The site on this target, a LysR substrate binding domain-containing protein from Actinomycetes, poses a problem of mixed chemistry. Nonpolar side chains on helices and loops lie among hydroxyl groups, charges and exposed backbone, so a binder must cover a greasy surface without leaving buried polar groups unpaired.

Target sequence: MDAAEADALVEPLTTLVSAFSHRHPGVSVAIKAAFTSRDVIDMVRTGAVELGLLASAGPVPHKEVVSHALGRQRFVLMVPADRPFADRTGVECQELAGQRLIVGQPGTGMRAYVDALREQGIEFTVAAETEHRVSLMPLVLAGVGLAVVTDSWRDVARRLGARVLDIDPETTLDIALVSRRGILSPAAAAFVTAATSAAISAANG

Starting minibinder, 77 residues: SREIRDRAFRSLLRFGRRIARRGYRVRTLEYPDEDDEILAVLVWDADGELVGVFVTDDRGELLVYIYSEEFREVVNQ

This is the structural model for those sequences.
């Protein structure tokens, strides 16, 4: 089974793959990286993968795919250990004005969030634009800039010596699995069932 | 694959040691997860200015960010 992932959705994907692999040890899961939600949708639509995992600020707007809601993640600010914002647990989004930010490619949820801030008149400097989410933590820890990430990064950031600050007002991303319309393979169908069941359980807990 | 990633990790660690011997301040960063899948080497010069960031991903691909022309020449040697 081939799946694609966009953005930094570390926790839902790792948990989903682990749980699925335990229930279906004879099924291989091949994960292909994608840079944007549109790339994920295109890979699913063209059959390059059976399933896509994506985060978006709104509904998935493609008639050829079906969306299975998995929950929401919220945007947070990942900062170096010492500064800026020493001894803080949160910031107002206006406080990003004048900061140096590391941003993703256009078409990602993280990029859309900071672009929306600029549209509101919150001016920041783009210190780096990266195609690779694995570079975010090293660049933040190196002092290149701050990064707006999802709260799934909180535990990894703390363990590596970065801090994660809440951003007011809270802004969320919808997390979803997407598939083509029609009949899924048995493996893909089982994956979707497991993922949506886990999401329902987490929402009710 | 894992073999490619592990080879890339070892190569990056050797590079970090070589750079440290030349007087650069080097910090090695491993993501603390179940597999140590990501290795980064952060490099500052003697004045404390960041000169480079090197990251290997889970496929063994090397991502390089150079911030000093002097250091870029060192890297190319």

Every structure and every verdict on binding here is computed, not measured. In the starting model, four binder strands face the target, mainly along its stretch from H132 to A142. This design is the initial baseline, and a replacement is carried forward only when its design becomes the new baseline.

Y65F removes the hydroxyl from a strand 4 tyrosine that hydrogen-bonds to target T130 and S135 and lies against S135 and L139. The replacement is expected to hurt. The variant cannot be placed reliably on the target, but since the ring is preserved, the missing hydrogen bonds are the likely cause.

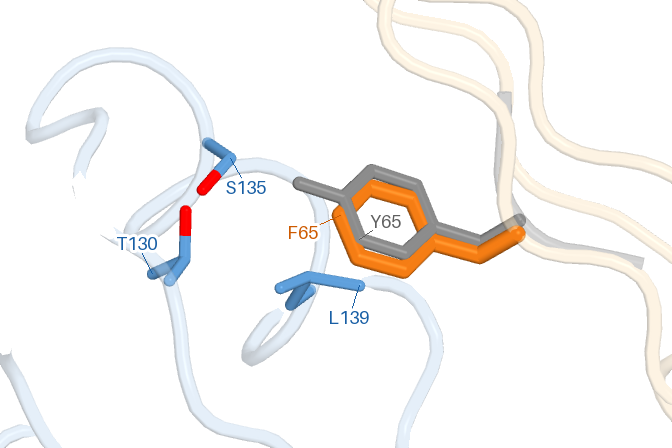
Y65F beside target T130, S135 and L139, with the old side chain in gray, the new one in orange and target residues in blue. Throughout, dashed lines are the polar contacts of just the one model drawn; the text follows the consensus of the predictions, so the two can differ.

L50R/R59L alters two loop residues, of which L50 touches target A142 and R59 has no lasting partner. Together they are expected to hurt, and the model settles on no trustworthy arrangement. A charged arginine may suit the nonpolar surface near target A142 poorly, although neither replacement is tested alone.

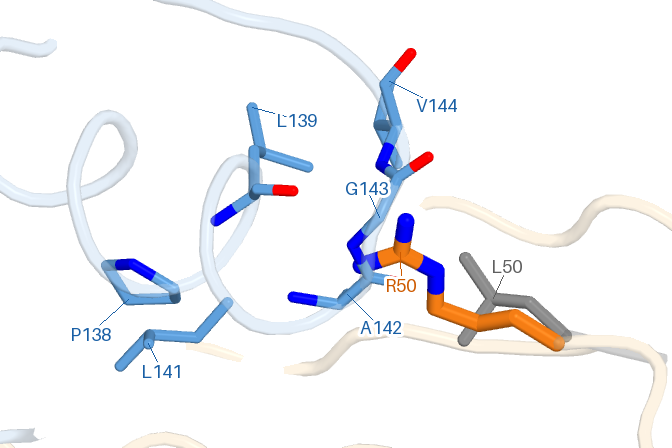
L50R, superimposed on the baseline pose, near target L141, A142, G143 and V144.

In strand 2, L42M replaces a leucine that rests on target L141 and A142. Predicted binding is essentially unchanged, and the leucine stays. Methionine keeps both partners and adds target P138, which suggests that either nonpolar side chain can cover this patch.

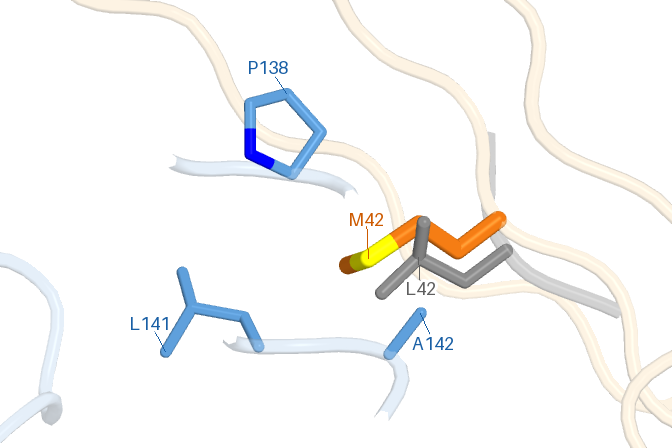
L42M with target P138, L141 and A142.

R59Y exchanges the loop arginine, which makes no persistent contact with the target, for tyrosine. This is expected to help, and the design becomes the baseline. Y59 finds no steady partner either. Elsewhere, binder L42 gains target P138, while binder E34 comes near the like charge of target E11. These contacts do not clearly explain the gain.

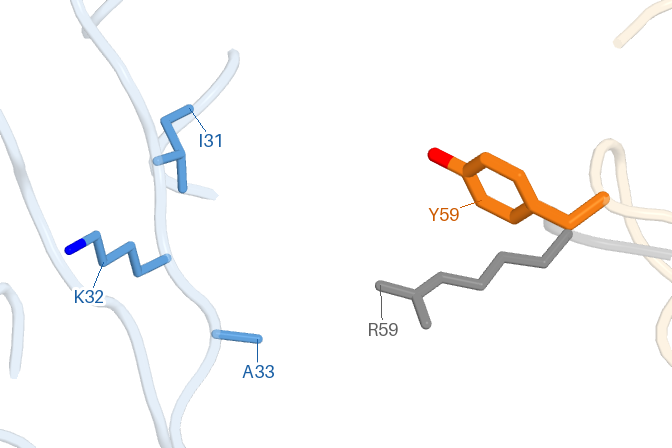
R59Y with target I31, K32 and A33.

D33E/V53E lengthens a strand 1 aspartate that forms a salt bridge with target R133, and puts an acid in place of a strand 3 valine that touches target L139. The pair is expected to hurt severely, and no dependable complex emerges. Burying a carboxylate against leucine is a plausible cause, given that D33E preserves its charge, but the two effects are not separated.

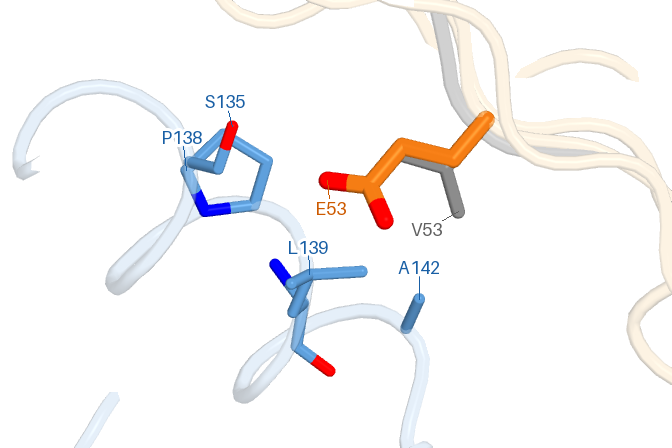
V53E, superimposed on the baseline pose, with target S135, P138, L139 and A142.

L50P/L63F replaces two leucines, one in a loop against target A142 and the other in strand 4 against target H132. The combination is expected to help greatly, and both replacements enter the baseline. P50 touches target A142 and V144, and F63 spans target H132 and V134. Binder W44 and Y67 gain hydrogen bonds to the target backbone at A142 and A127, respectively, and binder V53 reaches target P138. Binder E34 leaves the vicinity of target E11, while binder L29 loses target L141. The benefit may come from better seating of the whole sheet, and it cannot be assigned to either replacement.

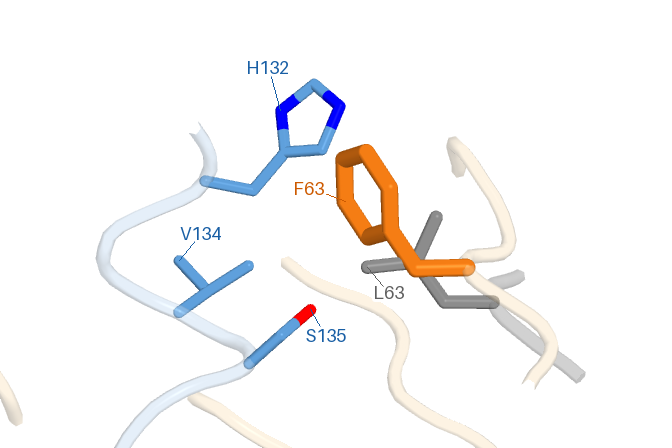
L63F with target H132, V134 and S135.

V55G/F63I removes the strand 3 side chain that covers target V134 and P138, and swaps the ring on target H132 and V134 for isoleucine. This design is expected to hurt binding badly. G55 makes no stable contact, I63 retains only target H132, and the salt bridge from binder D33 to target R133 disappears. Uncovering the nonpolar face of the target helix probably accounts for the loss, and glycine may also loosen the strand.

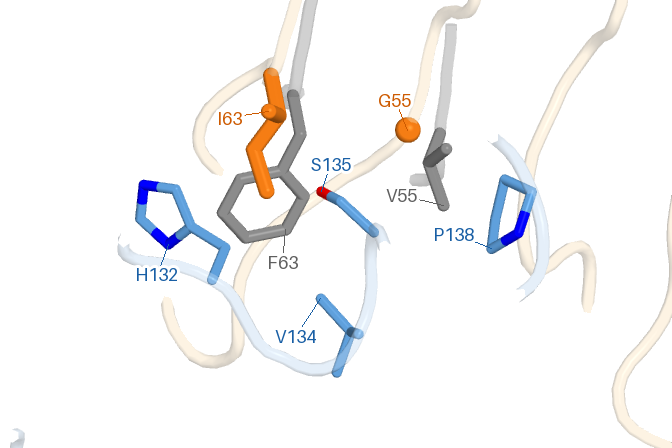
V55G/F63I with target H132, V134, S135 and P138.

E34D shortens a loop glutamate that touches target P12, hydrogen-bonds to T15 and pairs with R133. It is expected neither to help nor to hurt, so the baseline stands. D34 keeps only the bond to target T15, while binder L29 regains target L141 and binder Y31 bonds to the backbone of target V134. The lost contacts appear either minor or offset by these gains.

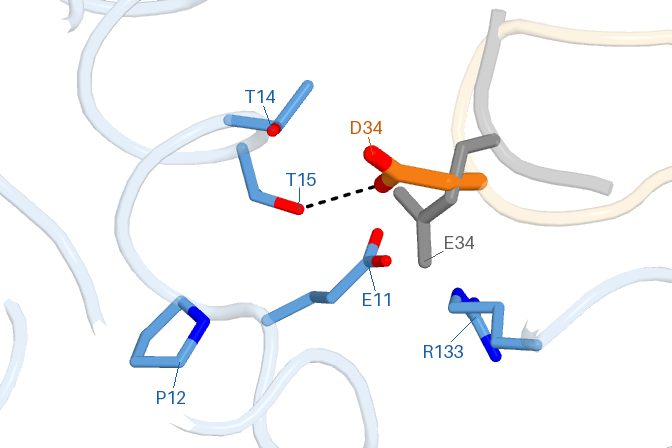
E34D with target E11, P12, T15 and R133.

F63D/Y67V removes two rings: F63 lies on target H132 and V134, and loop residue Y67 touches target V144 and bonds to the backbone of A127. Little change in binding is expected, and neither replacement is kept. D63 hydrogen-bonds to target H132 and S135, and V67 still meets target V144. Polar bonds may therefore substitute for aromatic packing at binder position 63.

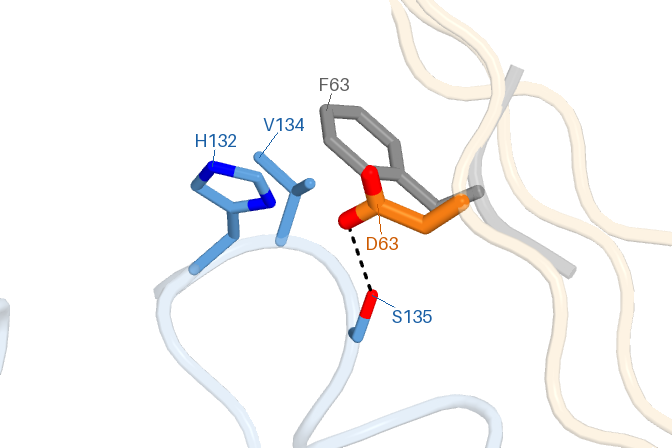
F63D with target H132, V134 and S135.

W44Y/S68N changes a strand 2 tryptophan that lies against target A142 and bonds to its backbone, along with a loop serine that has no regular partner. The expected effect is neutral, leaving the baseline in place. Y44 reproduces both interactions and N68 remains unengaged, although binder P50 loses target A142 and binder Y67 loses its backbone bond. A smaller ring bearing a hydrogen-bond donor seems adequate at position 44.

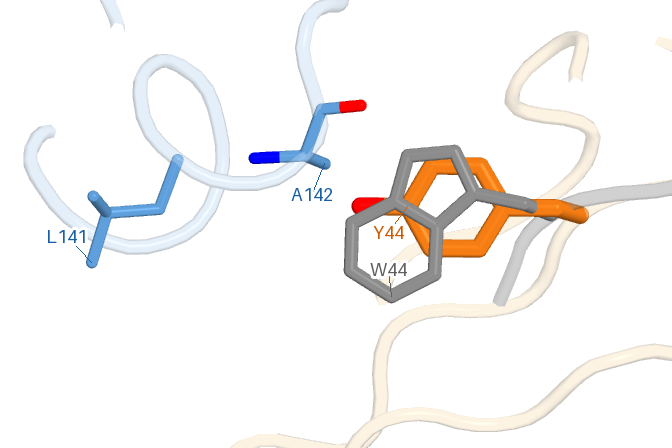
W44Y with target L141 and A142.

D57T replaces a strand 3 aspartate with no consistent target contact. The design is predicted to bind about as well as the baseline and is not adopted. Threonine reaches target V134, but binder I38, V55 and F63 already surround that residue, so further coverage may add little.

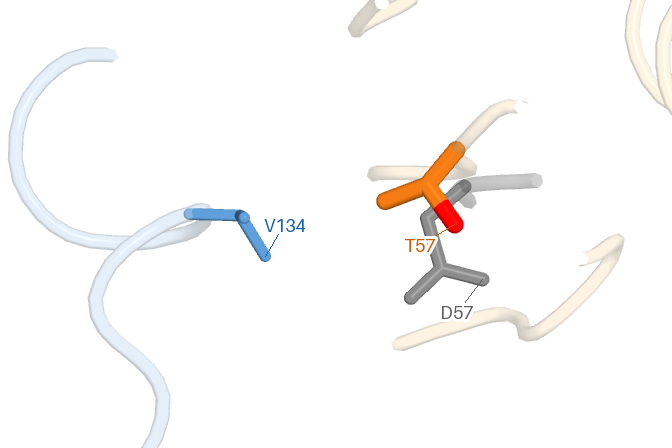
D57T with target V134.

D33A/A40F trims the aspartate paired with target R133 and enlarges a strand 2 alanine that sits on target P138. These replacements are expected to hurt by a wide margin. F40 touches target M137 and P138, but A33 is disengaged, and binder E34 loses its hold on target P12, T15 and R133. A bulky ring where a methyl group fitted may push the sheet out of position, though the missing aspartate could also contribute.

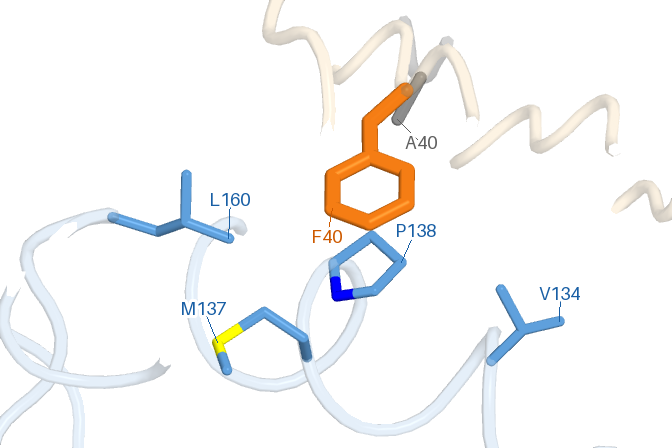
A40F with target V134, M137, P138 and L160.

Y31F/Y67I replaces a strand 1 tyrosine resting on target L160 and the loop tyrosine that meets target V144 and the A127 backbone. No appreciable help or harm is expected, and both tyrosines remain in the baseline. F31 touches target P138 and L160, I67 keeps target V144, and binder E34 loses its salt bridge. Neither hydroxyl appears essential, perhaps because nonpolar contact persists at both positions.

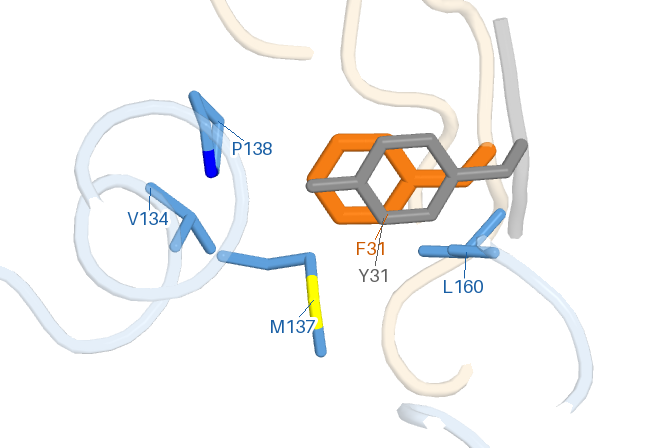
Y31F with target V134, M137, P138 and L160.

D33F/Y67F puts phenylalanine in place of both the aspartate paired with target R133 and the tyrosine at target A127 and V144. The design is expected to help, and it becomes the baseline. F33 lies against target R133, V134, W153 and V156, while F67 contacts target A128, L139 and V144. Binder E34 gives up target P12 and T15. Broader nonpolar burial probably outweighs the lost salt bridge and hydrogen bonds, but the share due to each ring is unknown.

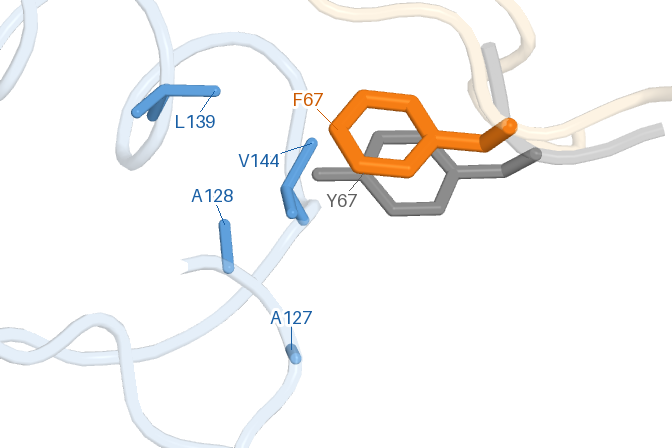
Y67F with target A127, A128, L139 and V144.

P50N/F63S introduces small polar residues where proline touches target A142 and V144 and phenylalanine touches target H132 and V134. Binding is expected to stay about level, so the baseline is retained. N50 only grazes the proline's partners, and S63 brushes target H132 and S135. Binder Y65 loses its bond to target T130, whereas binder R27 bonds to the backbone of target L160 and binder F33 reaches target M137. Such shifts may compensate, and the result suggests that neither P50 nor F63 is indispensable in this background.

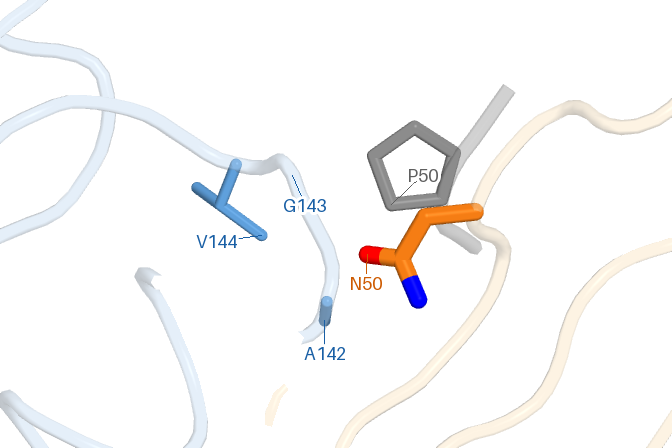
P50N with target A142, G143 and V144.

F33V/Y65L replaces the ring on target R133, V134, W153 and V156, together with the tyrosine that bonds to target T130 and S135 and covers L139. The pair is expected to hurt and is not carried forward. V33 reaches only target V134, and L65 touches target A3 and L139 without hydrogen bonds. Both losses may matter, and the one at position 65 agrees with the result for Y65F.

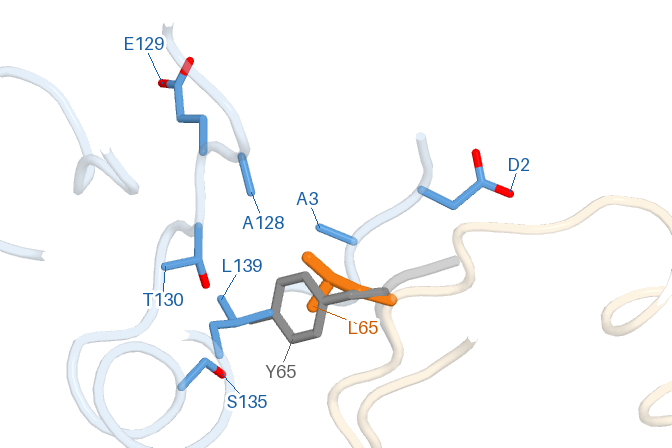
Y65L with target A3, T130, S135 and L139.

The best design overall carries D33F/L50P/R59Y/L63F/Y67F. It is predicted to bind far better than the start, and its interface is modelled with confidence.

Its sequence: SREIRDRAFRSLLRFGRRIARRGYRVRTLEYPFEDDEILAVLVWDADGEPVGVFVTDDYGELFVYIFSEEFREVVNQ

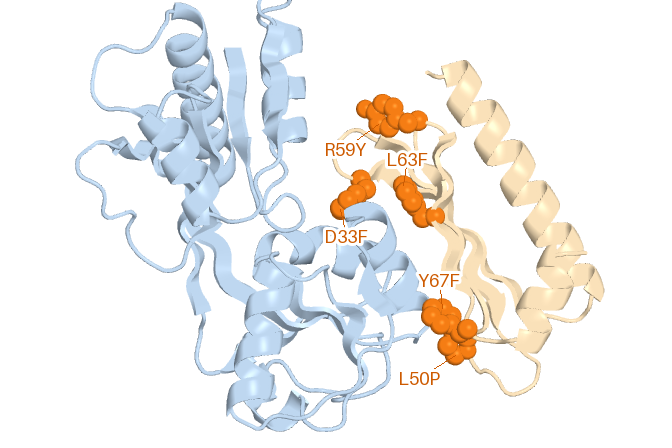
The whole final complex, with the target in pale blue, the binder in pale orange and side chains that differ from the start as orange spheres.

For this target, the predictions favor a binder sheet that lays compact nonpolar side chains over target V134, P138, L139, L141 and A142. Binder I38, A40, L42, V53 and V55 form this center, with methionine an acceptable alternative at 42. The clearest polar requirement is tyrosine at binder position 65, whose hydroxyl reaches target T130 and S135. Around the center, the models favor phenylalanines at binder positions 33 and 67, tested as a pair, the first toward target W153 and V156 and the second toward target A128 and V144. They accept tyrosine or phenylalanine at 31 against target L160, and tryptophan or tyrosine at 44 to bond with the backbone of target A142.

Binder P50 and F63 are favored together over the starting leucines, yet both positions tolerate some polar residues, and Y59 is favored without an evident contact. The choices to avoid, on these predictions, are loss of the hydroxyl at binder position 65 and, with less certainty because each comes with a second replacement, a large ring at 40, an acid at 53, glycine at 55 and arginine at 50.